Scientist: The target is alkylmercury lyase from Paenarthrobacter, possibly one domain of it. The site is mostly helical, with some strand and loop, and the binder is an antibody Fv.

Target sequence: MNAELLTIPGCPHAAPALELFSTALELEGIGVSVTVREISTEDQATAQSFRGSPTFTLNGADLFPSDADPAVTCRVYSTPDGLSGQPTLDTLRRNLQSRLPSANRSA

Starting binder: VH: EVQLVESGGGLVQPGGSLRLSCAASGFTSDEDYMSWVRQAPGKGPEWVANIYSPEDLIHYVDSVKGRFTISRDNAKNSLYLQMNSLRAEDTAVYYCARDNMELGVFEYWGQGTLVTVSS VL: DIQMTQSPSSLSASVGDRVTVTCRASEFNQFGINWYQQKPGKAPKVLIYAASNLQSGVPSRFSGSGSGTDFTLTISSLQPEDFATYYCQQNIVSRWTFGQGTKLEIK

Colleague: Every structure and effect here comes from computational prediction, not measurement. HC and LC mark the binder's heavy and light chains, each numbered sequentially.

Scientist: How does HC L57I, in CDR-H2, affect the starting binder?

Colleague: It probably underperforms by a wide margin. Leucine rests against target T23, E26 and L27, whereas the mutant cannot be placed reliably. Isoleucine is also hydrophobic, so its branching near the backbone may fit poorly in this setting. Leucine stays.

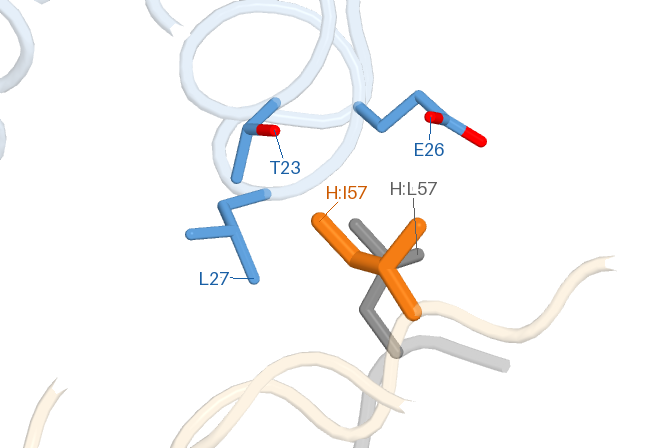
HC L57I overlaid on the earlier pose, with the old side chain gray, the new one orange and target T23, E26 and L27 blue. The close-ups each come from a single predicted structure, whose polar contacts are dashed; a bond that most other predictions lack is treated as absent in the text.

Scientist: Describe how the LC Q30L + LC S94H mutant binds compared with the start.

Colleague: It is predicted to bind more tightly, and becomes the best design so far. In CDR-L1, glutamine only grazes target G10, V36 and E38, while leucine settles against E38. In CDR-L3, serine has no stable partner, and histidine brushes target E26. Better packing may help, but neither mutation can be credited alone.

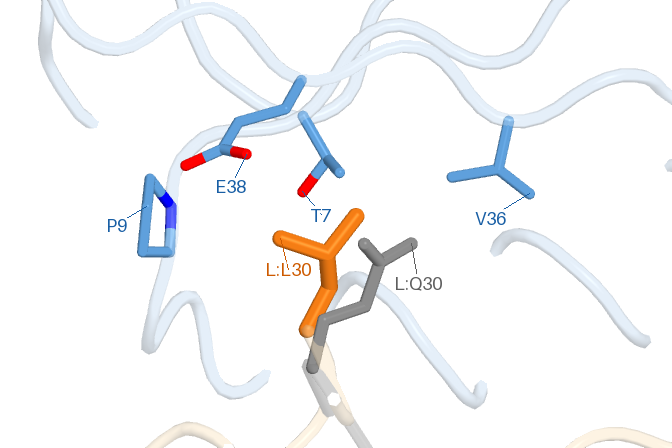
LC Q30L with target T7, P9, V36 and E38.

Scientist: Help me understand what adding LC W96R does to recognition.

Colleague: Predicted recognition suffers badly, so it is dropped. This CDR-L3 tryptophan skims target E19, and arginine forms a salt bridge there. LC H94 gains a hydrogen bond to target E26, but LC L30 and LC V93 lose their packing on target E38 and E19, respectively. Those losses may outweigh the new polar contacts.

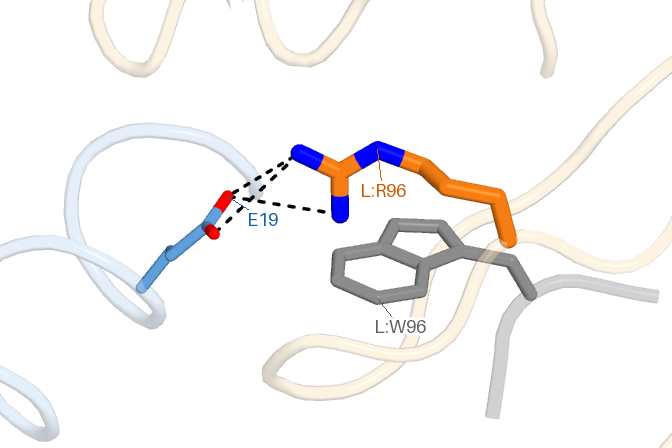
LC W96R with target E19.

Scientist: Does HC H59R make it bind better?

Colleague: No, it is expected to bind far worse. The CDR-H2 histidine lies against target E26 and hydrogen-bonds to it, while the mutant has no dependable pose. Arginine offers a complementary charge but may be too long to keep that geometry.

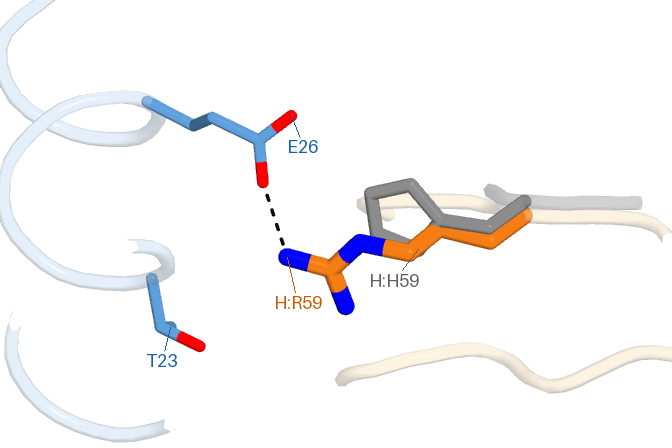
HC H59R with target T23 and E26.

Scientist: How does LC F31R compare with the best design so far?

Colleague: It probably falls far short. This CDR-L1 phenylalanine covers target A14, A15, L18 and V36, and with arginine no convincing complex emerges. That patch is nonpolar, so burying a charge there is presumably costly.

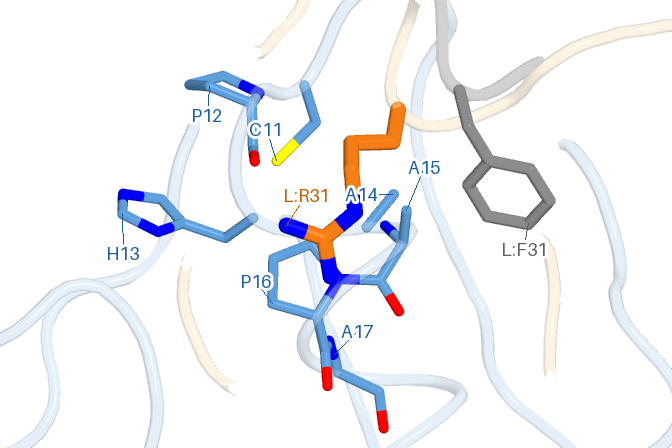
LC F31R overlaid on the earlier pose, with target residues C11 through A17.

Scientist: How does the HC L57N mutant bind?

Colleague: Much more weakly, by prediction. In the best design so far, leucine touches target E26 and L27, and asparagine leaves the placement uncertain. A polar amide is likely a poor substitute against the target's leucine.

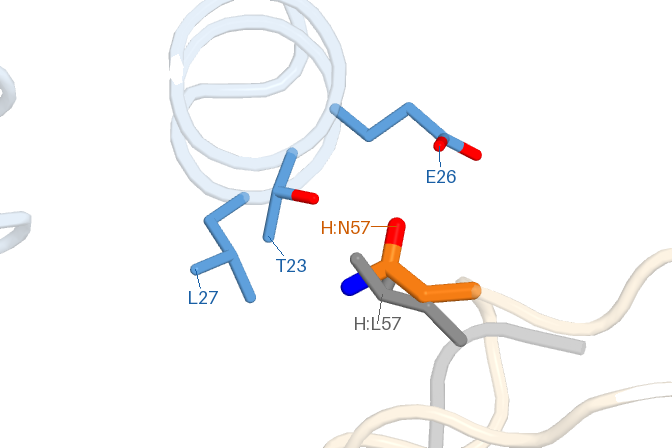
HC L57N overlaid on the earlier pose, with target T23, E26 and L27.

Scientist: What is the effect of HC Y33V, in CDR-H1, on recognition?

Colleague: Modelled recognition suffers greatly. Tyrosine lies against target E19 and T23 and hydrogen-bonds to T23, whereas valine makes no lasting contact. The surroundings rearrange: HC Y52 gains a hydrogen bond to target E19 but leaves target L27, and HC M101 comes off E19. New backbone hydrogen bonds from CDR-H3 to target Q86 and H13 apparently cannot replace tyrosine's reach and hydroxyl.

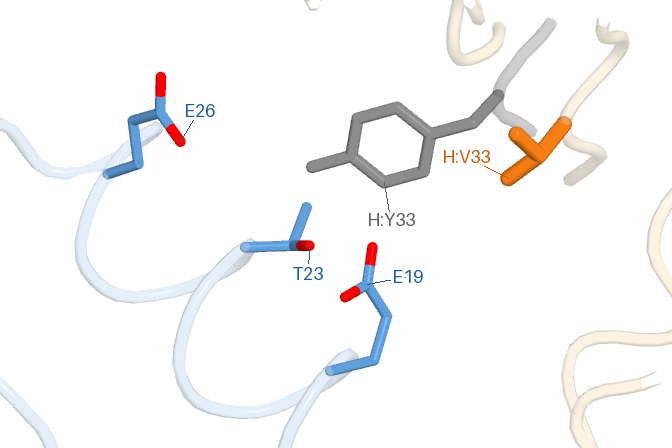
HC Y33V with target E19, T23 and E26.

Scientist: Does LC L30F + LC V93Y improve binding?

Colleague: No, computed binding is far worse. LC L30 meets target E38, and LC V93, in CDR-L3, meets target L18 and E19. The double mutant finds no reliable pose. Larger rings may crowd the interface, though either mutation could be responsible.

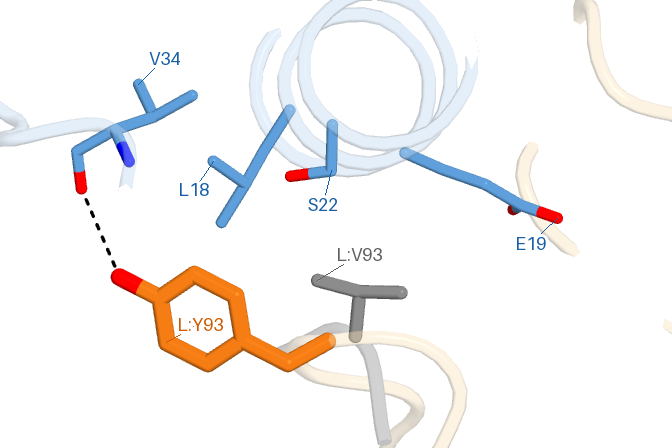
LC V93Y with target L18, E19, S22 and V34.

Scientist: Evaluate LC L30T against the best design so far.

Colleague: It probably underperforms. Leucine's packing on target E38 disappears, and threonine holds no steady contact, perhaps because it is too short. This suggests the leucine contributes, and the design still carries only LC Q30L + LC S94H.

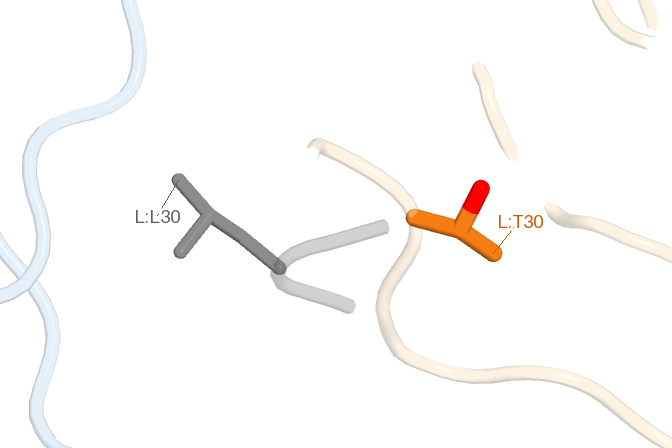
LC L30T, with the earlier binder overlaid on the new pose.

Scientist: Describe how HC E55G + LC F28H + LC I92Y binds.

Colleague: It is predicted to bind more tightly, and all three carry forward. In CDR-H2, glycine gives up glutamate's salt bridge to target R93 and most of its contact with target L27, while HC L57 regains target T23. LC position 28, in CDR-L1, only brushes target E38 either way. In CDR-L3, LC Y92 packs against target L18, which isoleucine scarcely reaches. Fuller coverage of L18 is a plausible benefit, but the contributions cannot be separated.

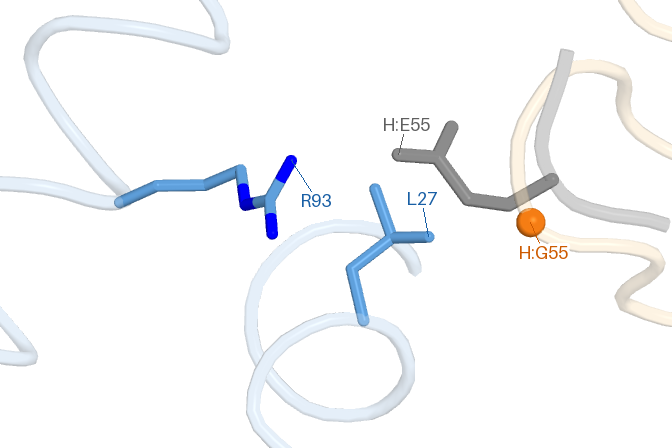
HC E55G with target L27 and R93.

Scientist: What happens to recognition with HC L57I + HC D99L + LC W96R?

Colleague: Predicted recognition looks essentially the same, so these are not kept. HC I57 holds target E26 and L27 but loses T23. In CDR-H3, HC D99 puts a negative charge near target E19, whereas leucine packs against it. LC R96 turns a glancing contact with E19 into a salt bridge. Meanwhile, HC H59 loses packing on E26, and HC M101 on E19. Since two of these mutations did badly alone in earlier designs, relieving the repulsion may be compensating.

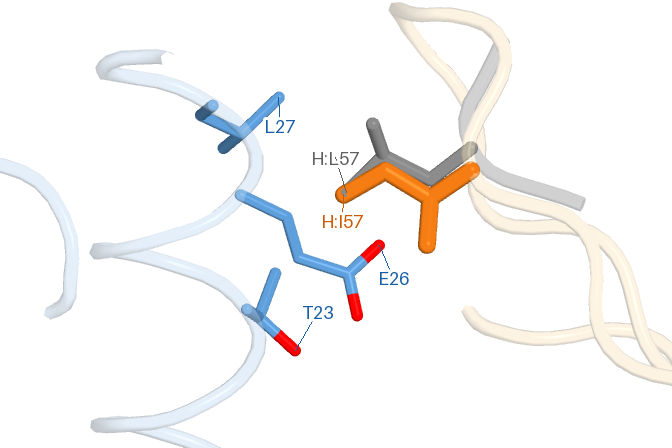
HC L57I in the triple mutant, with target T23, E26 and L27.

Scientist: Does LC N91H make it bind better?

Colleague: No, it is expected to bind worse. This CDR-L3 asparagine sits against target A15, while histidine instead packs on target E19 and hydrogen-bonds to it. LC V93 loses its E19 contact, although HC Y52 and HC M101 pick up target L89 and L20. These mixed changes do not clearly explain the decline.

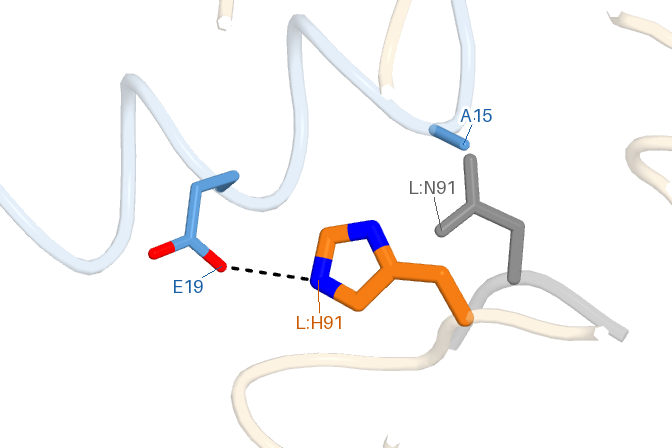
LC N91H with target A15 and E19.

Scientist: How does HC Y33G + HC L57F compare with the best design so far?

Colleague: It probably does far worse. The original pair covers target E19, T23, E26 and L27, and the mutant has no trustworthy placement. Losing tyrosine could be enough, judging by HC Y33V, so phenylalanine's own effect is unknown.

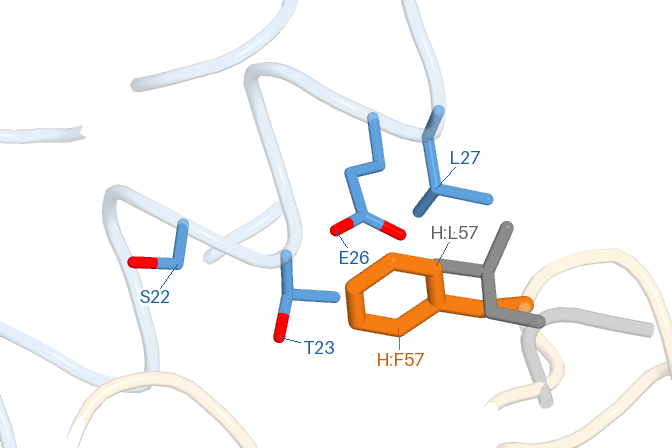
HC L57F with target S22, T23, E26 and L27.

Scientist: How does the HC L57I + LC W96R mutant bind?

Colleague: Far more weakly than the best design so far, by prediction. Isoleucine keeps leucine's partners, target T23, E26 and L27, and arginine again bridges to target E19. LC L30 gains target T7, but HC Y33 loses packing on T23, and HC H59 on E26. The triple mutant that held level differs only by HC D99L, so that mutation helps in this background, plausibly by removing an acid beside E19.

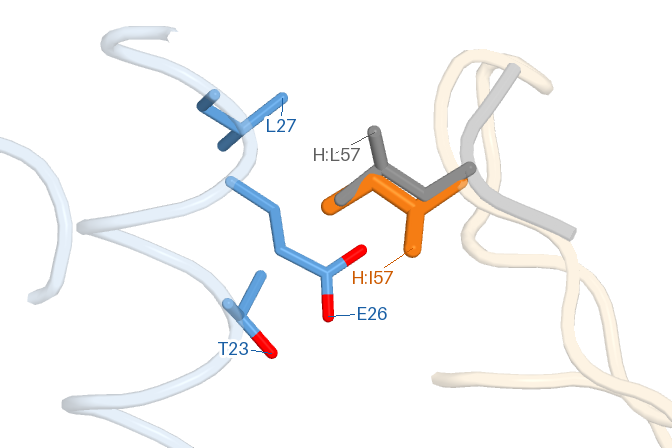
HC L57I in the double mutant, with target T23, E26 and L27.

Scientist: Help me understand the effect of LC F31M on recognition.

Colleague: Predicted recognition improves, and the mutation is kept. Methionine covers target A14, A15, L18 and V36, just as phenylalanine does, so the contacts alone do not explain the gain. A flexible side chain may fit the patch more closely, provided it is nonpolar, unlike arginine.

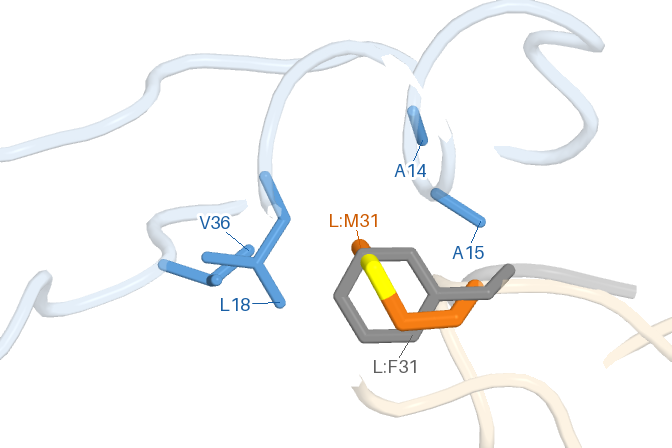
LC F31M with target A14, A15, L18 and V36.

Scientist: Which design is best overall?

Colleague: The one with HC E55G + LC F28H + LC Q30L + LC F31M + LC I92Y + LC S94H. It is predicted to be far better than the start, with a confidently modelled interface.

Final binder: VH: EVQLVESGGGLVQPGGSLRLSCAASGFTSDEDYMSWVRQAPGKGPEWVANIYSPGDLIHYVDSVKGRFTISRDNAKNSLYLQMNSLRAEDTAVYYCARDNMELGVFEYWGQGTLVTVSS VL: DIQMTQSPSSLSASVGDRVTVTCRASEHNLMGINWYQQKPGKAPKVLIYAASNLQSGVPSRFSGSGSGTDFTLTISSLQPEDFATYYCQQNYVHRWTFGQGTKLEIK

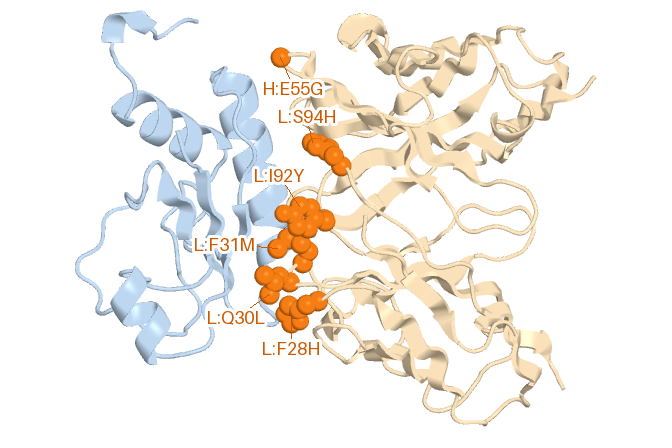
The final complex, with the target pale blue, the binder pale orange and side chains that differ from the start as orange spheres.

Scientist: What does this target want from a binder?

Colleague: Along the target's helical face of E19, T23, E26 and L27, the predictions favor close packing with well-placed hydrogen bonds: tyrosine at HC 33, leucine at HC 57 and histidine at HC 59, supported by HC Y52 and HC M101. On the nonpolar patch of target A14, A15, L18 and V36, they favor methionine at LC 31. Around it, LC L30 reaches target V36 and E38, LC N91 meets A15, and LC Y92 and LC V93 cover L18.

They disfavor shrinking HC Y33 or LC L30, swapping HC L57 alone for isoleucine or asparagine, putting histidine at LC 91, and enlarging LC 30 and LC 93 together. Despite the site's glutamates, arginine alone fares badly at HC 59, LC 31 and LC 96. Replacing the acid at HC 99 with leucine looks more promising, though its predicted benefit is known only alongside other mutations.